Interviewer: The target is thioredoxin from a Chitinophagaceae bacterium: MRNILSIVLVLFALNATAQADTTSAPYQKFPNNIPLQLLMLDSSTIFTAGSLNEKRPFMVLLFSPECEHCKKATEDIIANIDLFRDIDIIMATPLPFTEMKEFYTHYKLERFRNIIMGRDFRFMLPSYYQVKYLPFHAFYGKKKKLIGVSAQGMTAAQMLAQFHQ

The starting binder is a nanobody, numbered sequentially like the target: QVQLVETGGGLVQPGGSLRLSCAASGFDFSRNIMGWARQVPGKGLEWVSYIYNPALIYYQDSVKGRFTISRDNAKSTVYLQMNSLKPEDTAVYYCATIILDDDTLDTYTSWGQGTQVTVSS

Computed backbone of the complex, before any changes:
């Protein structure tokens, strides 16, 4: 016969603790309100959170075109791109559009329909995520459900591991 | 209320150096982008440099290698070290911050009053 009283006390304590966070970064306070406003490479289309396919998990990758760890992360994604076929990869930078376009062209990213790149022209993402280091990764399940974040360089294997059950 | 106060402008000869400082108050300094823009006579306002942290810095092409932006979060101050100054650098320099509003998740820019930099023989 299971002790139902003990289960109720544990669930109550956990729920109360989870709801009291007032010191967290914006992405922890408002995880469902991802402020994506990305100027796409056509220089006119704006990609937003509404543009995401909610049936697919995705990664937001905040980068700088001149960042060496960002280059390594991009190269590792490309080398393993078939493993990401069911994952959307949202690459964003607040750096100027010309530098972003040169990065996109250099790596020939037009080959990959699951890689979306745009400029964070309103400078929303660094403050939303409280970014300390680049590249910065945020991982989301289907229906934009936050899985976690990482502020350090990751291999493709480490990135893919975030999406495992 | 956001306040940004620039200091360090002045008259300098070509090839000289100046260090601009901007003291900030009225917001959480460490959580927001800081920057320097300039108003060149006869031209519009242009970004010179902005910084979020050491991994996320921008420089306008015309100042790369000559100017260095830095920030001290403990002092709520952003700096612009300007070396190898040219007559073309003559402008009013404005400190700016780009603030994400936690409630609307939208950004806005606040500006200082500006400091004059004049590079002339």
């Amino acid at each position: 016969m299971r002790n139902i009283l003990s289960i109720v006390l544990v669930l109550f304590a956990l729920n109360a603790t989870a709801q009291a966070d007032t010191t967290s970064a914006p992405y922890q306070k408002f995880p469902n309100n991802i402020p994506l406003q990305l100027l796409m490479l056509d220089s006119s289309t704006i990609f937003t959170a509404g543009s995401l396919n909610e049936k697919r998990p995705f990664m937001v990758l905040l980068f700088s075109p001149e960042c060496e760890h960002c280059k390594k992360a991009t190269e590792d994604i490309i080398a393993n791109i078939d493993l990401f076929r069911d994952i959307d990869i949202i690459m964003a930078t607040p750096l100027p559009f010309t530098e972003m376009k040169e990065f996109y062209t250099h790596y020939k990213l037009e080959r990959f329909r699951n890689i979306i790149m745009g400029r964070d022209f309103r400078f929303m993402l660094p403050s939303y995520y409280q970014v300390k280091y680049l590249p910065f990764h945020a991982f989301y399940g289907k229906k934009k459900k936050l899985i976690g974040v990482s502020a350090q360089g990751m291999t493709a294997a480490q990135m893919l591991a975030q999406f495992h059950q | 209320q956001v306040q940004l106060v620039e200091t360090g402008g002045g008259l300098v000869q070509p090839g000289g150096s100046l260090r601009l400082s901007c003291a900030a108050s009225g917001f959480d300094f460490s959580r927001n982008i800081m920057g320097w823009a300039r108003q060149v006579p006869g031209k519009g306002l242009e970004w010179v440099s902005y910084i979020y942290n050491p991994a996320l810095i921008y420089y306008q092409d015309s100042v790369k290698g000559r100017f260095t932006i830095s920030r001290d979060n403990a002092k709520s101050t952003v700096y612009l070290q300007m070396n190898s100054l040219k007559p073309e650098d003559t402008a009013v320099y404005y400190c700016a911050t780009i603030i994400l509003d936690d409630d609307t998740l939208d950004t806005y820019t606040s500006w200082g009053q500006g400091t004059q930099v004049t590079v002339s023989s």

Where do they meet?

Designer: Mainly along target residues Arg122 to Leu134, including a short helix at Pro126 to Tyr128. The binder's CDR2 also reaches the target loop at Pro94 to Pro96, and CDR3 reaches the region around target Pro26 and Phe30. All structures and outcomes here are predictions, with no binding measurements behind them.

Interviewer: What does L100I do in CDR3?

Designer: Its predicted effect is negative. Binder Leu100 rests against target Pro26, Ser127 and Tyr128, whereas isoleucine only grazes target Phe123 and Ser127. CDR3 also loses salt bridges to target Lys29 and Arg122, so branching nearer the backbone may unsettle the loop.

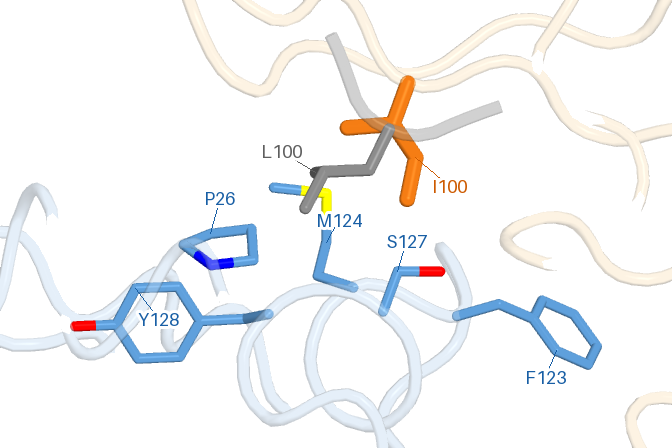
L100I is shown with the old side chain gray, the new one orange, and target Pro26, Phe123, Ser127 and Tyr128 blue. Dashes in these pictures mark polar contacts in a single prediction; the description keeps to bonds found in a majority of the models.

Interviewer: And A55G, in CDR2?

Designer: The modelled interaction is essentially unchanged, and alanine stays. Removing the methyl loosens contact with target Leu134, and binder Asn53 loses its hydrogen bond to target Lys132, apparently at little cost.

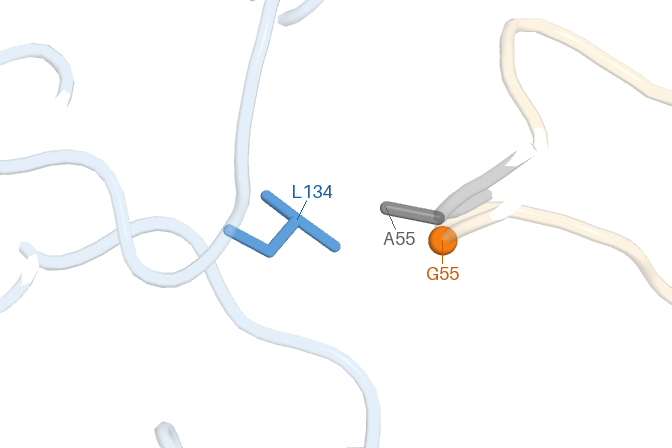
A55G is shown beside target Leu134.

Interviewer: What about D28T, in CDR1?

Designer: The calculation strongly favors it, and this mutant becomes the running best. Neither side chain touches the target consistently, and binder Lys64 loses its salt bridge to target Glu99, so contacts don't explain the gain. Removing a negative charge or altering the loop's shape might contribute.

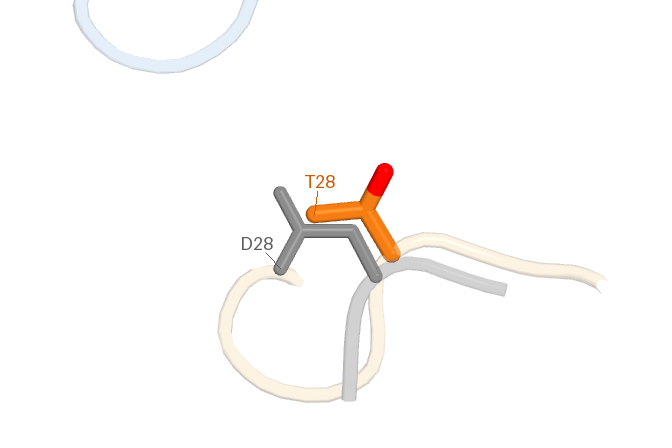
D28T is shown with no target residue near enough to draw.

Interviewer: With Thr28 carried forward, how does Y50F+L100I fare?

Designer: The predicted effect is strongly negative, with no reliable placement on the target. Binder Tyr50, in CDR2, lies against target Phe123 and hydrogen-bonds to the backbone of target Pro94. Phenylalanine lacks the hydroxyl for that bond, but L100I is unfavorable by itself, so the blame can't be apportioned.

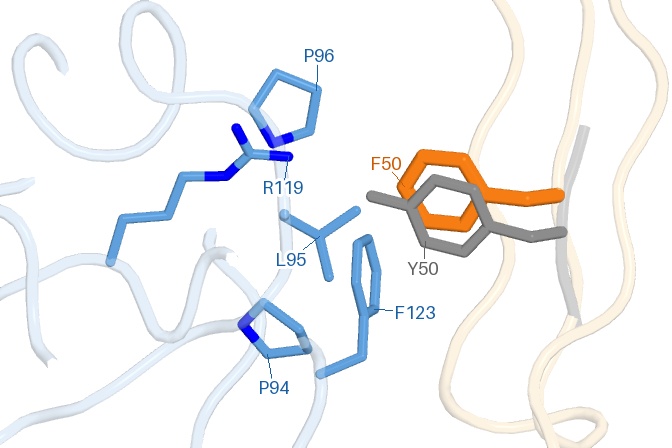
Y50F is shown with target Pro94, Leu95, Pro96, Arg119 and Phe123.

Interviewer: What happens with N32Y, in CDR1?

Designer: The modelled interaction gets much weaker. Binder Asn32 only brushes target Ser127, yet the tyrosine mutant has no dependable pose. There may be too little room for a ring.

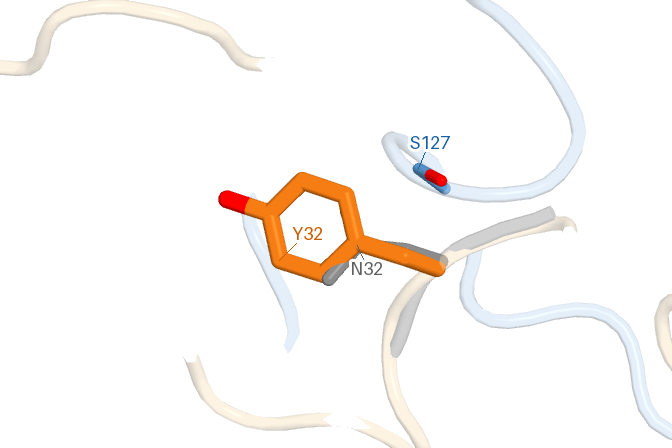
N32Y is overlaid on the earlier design's pose beside target Ser127.

Interviewer: And Y50D?

Designer: It is heavily disfavored by the calculation, and its docking is uncertain. Aspartate is probably too short to reach the backbone of target Pro94, and it offers a charge where target Phe123 had an aromatic partner.

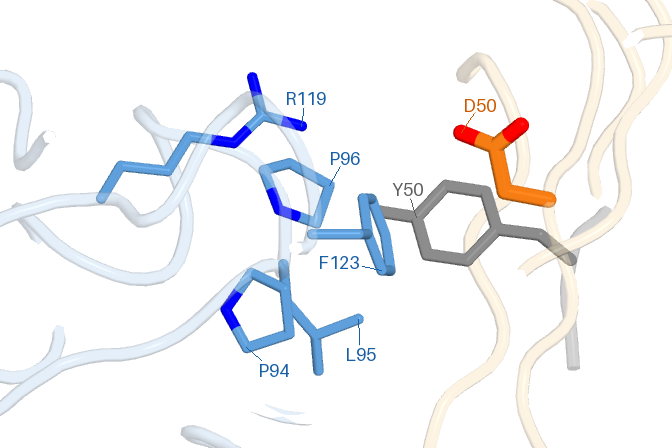
Y50D is shown near target Pro94, Arg119 and Phe123.

Interviewer: How about Y50W+Y58L, both in CDR2?

Designer: The pair has a large negative predicted effect. Binder Trp50 contacts target Pro94 and Phe123 but loses the hydrogen bond, while binder Leu58 still meets target Pro96, as tyrosine did. The missing bond is a plausible cause, though neither edit is isolated.

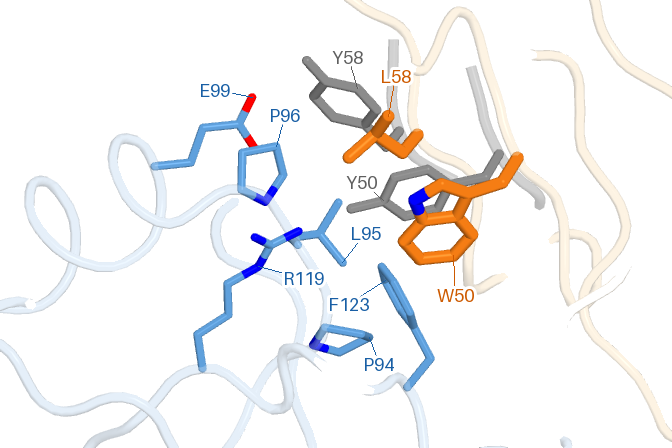
Y50W+Y58L is shown with target Pro94, Leu95, Pro96 and Phe123.

Interviewer: What does T107W do in CDR3?

Designer: It makes the modelled interaction far weaker. Binder Thr107 hydrogen-bonds to target Arg122 through both its backbone and its hydroxyl, and sits against target Met124. Tryptophan keeps the backbone bond and the packing but loses the side-chain bond. Binder Asp106 also comes away from target Met124, and gains elsewhere evidently don't compensate.

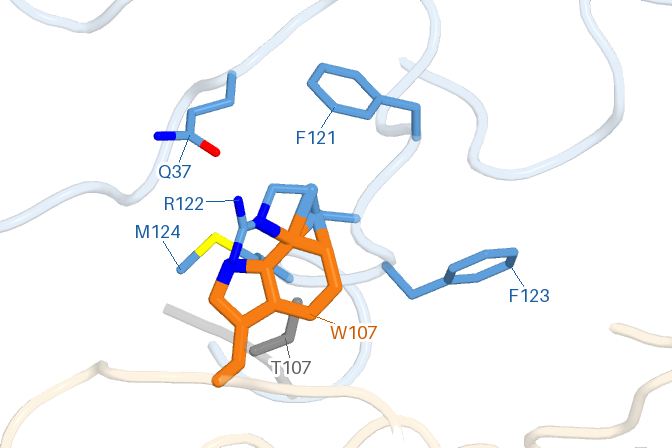
T107W is shown with target Phe121, Arg122, Phe123 and Met124.

Interviewer: And A55V+L105F?

Designer: The calculation strongly disfavors it. Binder Val55 sits more closely against target Tyr133 and Leu134 than alanine does. In CDR3, Phe105 keeps leucine's contacts with target Phe30 and Asn33 but loses target Tyr128. A flat ring may fit that patch less well, although either edit could be responsible.

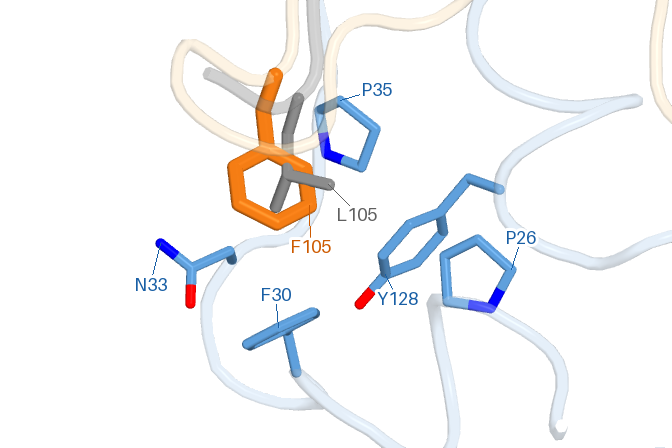
L105F is shown among target Pro26, Phe30, Asn33, Pro35 and Tyr128.

Interviewer: What comes of R31L+L56Y?

Designer: The predicted effect is sharply negative, and no trustworthy pose emerges. Binder Arg31, in CDR1, hydrogen-bonds to the backbone of target Ser24, which a leucine side chain cannot do. Binder Leu56, in CDR2, nestles among target Pro94, Pro126 and Leu134, where tyrosine may be too large. Either change could do the damage.

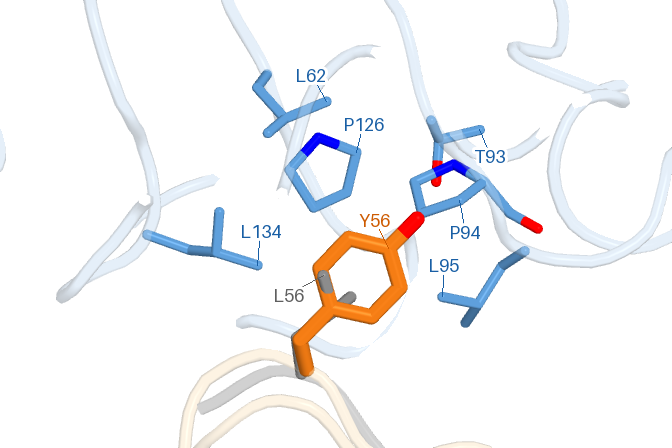
L56Y is overlaid on the earlier design's pose near target Pro94, Leu95, Pro126 and Leu134.

Interviewer: What about Y52R, in CDR2?

Designer: The modelled interaction weakens greatly, leaving the placement unresolved. Binder Tyr52 lies against target Pro126, Gln130 and Val131, and hydrogen-bonds to Gln130 and the Pro126 backbone. Flexible, charged arginine probably cannot reproduce that combination of a flat face and a precisely held hydroxyl.

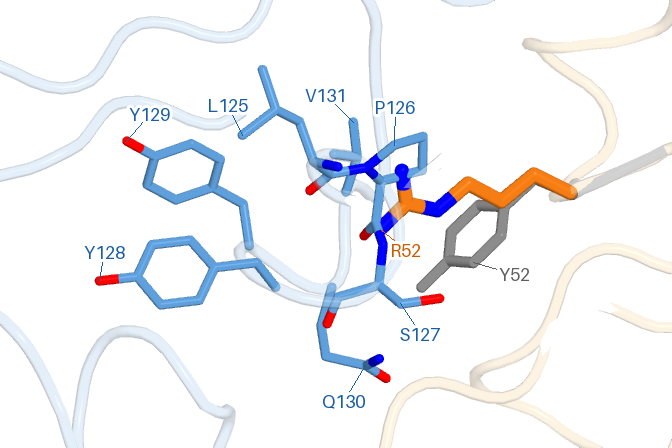
Y52R is overlaid on the earlier design's pose beside target Pro126, Ser127, Gln130 and Val131.

Interviewer: And L56R?

Designer: This mutant is strongly disfavored by the calculation and has no convincing pose. Target Pro94, Pro126 and Leu134 give the binder's leucine nonpolar surroundings, which probably accommodate neither arginine's length nor its charge.

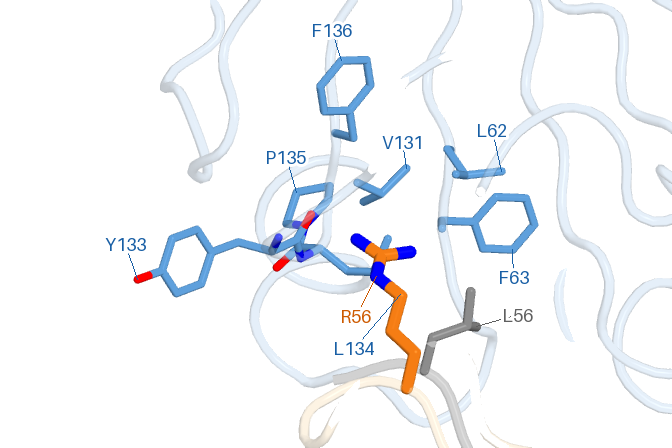
L56R is overlaid on the earlier design's pose near target Leu62, Val131, Tyr133 and Leu134.

Interviewer: How does T107L fare?

Designer: Its predicted effect is very negative. Leucine touches target Arg122 and Met124, but both of threonine's hydrogen bonds disappear, as does the salt bridge from binder Asp106 to target Arg122. Together with T107W, this suggests that hydrophobic bulk cannot replace the small, hydroxyl-bearing side chain.

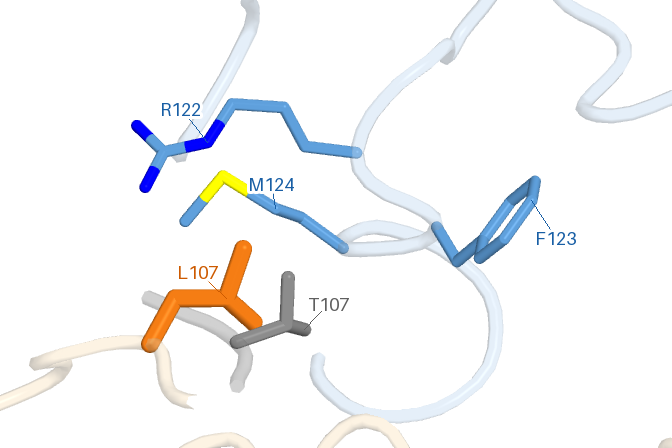
T107L is shown with target Arg122, Phe123 and Met124.

Interviewer: What does N53D do in CDR2?

Designer: The modelled interaction becomes much weaker. Binder Asn53 hydrogen-bonds to the backbone of target Val131 and Lys132, while aspartate hardly reaches them. The likely reason is that an amide can donate hydrogen bonds to carbonyls, whereas a similarly sized carboxylate cannot.

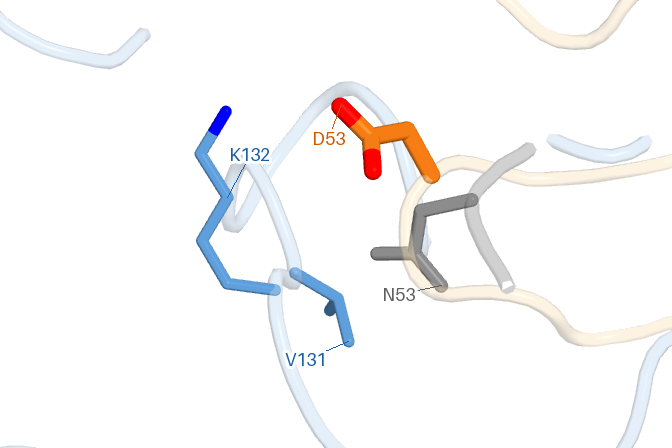
N53D is shown beside target Val131 and Lys132.

Interviewer: And I33V+D102E, in CDR1 and CDR3?

Designer: The predicted effect is positive, and both edits join Thr28 in the running best. Binder Val33 keeps isoleucine's contact with target Phe123. Binder Glu102 settles against target Pro26, which aspartate only skims, and binder Tyr52 gains contact with target Ser127. Glutamate's extra reach may help, but neither edit can be credited alone.

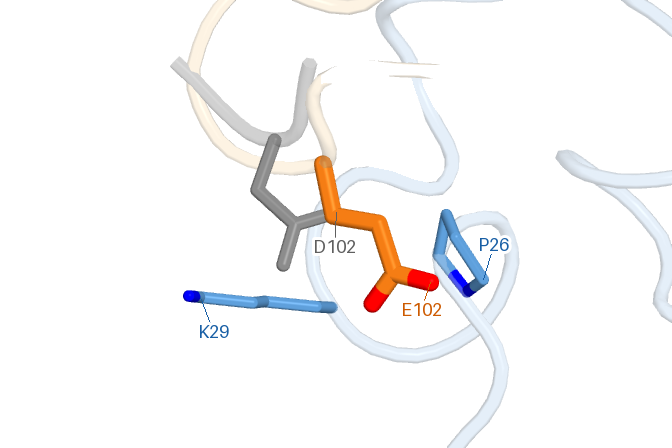
D102E is shown with target Pro26 and Lys29.

Interviewer: On that background, what about Y50G+Y52S?

Designer: The calculation disfavors it by a wide margin and cannot place it reliably. Both rings go, one from against target Phe123 and the other from the surface spanning target Pro126 to Val131. Glycine has no side chain, and serine is probably too short to make tyrosine's hydrogen bonds.

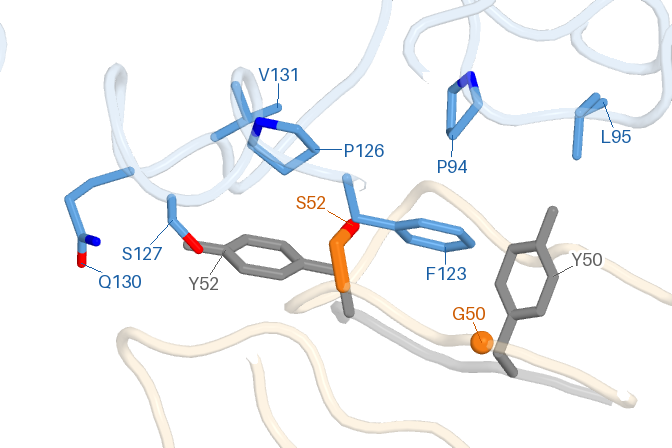
Y50G+Y52S is shown with target Pro94, Phe123, Pro126, Gln130 and Val131.

Interviewer: Which design is best overall?

Designer: D28T+I33V+D102E, which has a confidently predicted interface and a far stronger modelled interaction than the start: QVQLVETGGGLVQPGGSLRLSCAASGFTFSRNVMGWARQVPGKGLEWVSYIYNPALIYYQDSVKGRFTISRDNAKSTVYLQMNSLKPEDTAVYYCATIILDEDTLDTYTSWGQGTQVTVSS

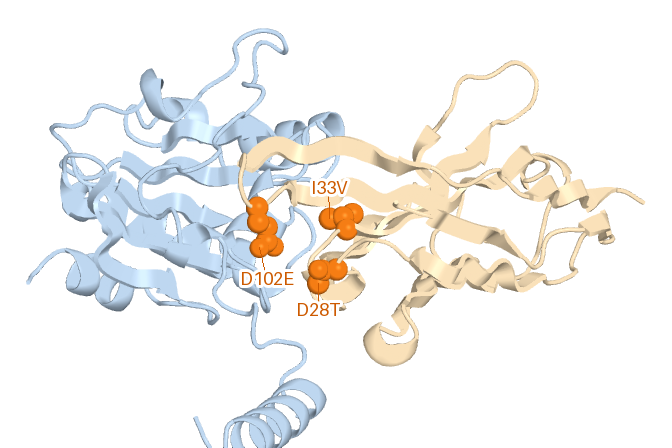
The whole final complex is shown with the target pale blue, the binder pale orange, and the D28T+I33V+D102E side chains as orange spheres.

Interviewer: So what does this target want from a binder?

Designer: The predictions favor hydrogen bonds to its exposed backbone, surrounded by snug nonpolar packing. In CDR2, that means Tyr50 for target Pro94 and Phe123, Tyr52 for target Pro126 and Gln130, and the Asn53 amide for target Val131 and Lys132. Binder Leu56 supplies a medium-sized hydrophobic side chain between target Pro94, Pro126 and Leu134.

In CDR3, they favor leucines at 100 and 105 around target Tyr128, with Thr107 hydrogen-bonding to target Arg122 and Asp106 pairing with its charge. The predicted gains come from threonine at binder position 28, outside the steady contacts, and from the conservative pair Val33 and Glu102.

They argue against charges at binder positions 50, 52, 53 and 56, bulky replacements at 32 and 107, and trading a hydrogen bond to the target's backbone for extra packing.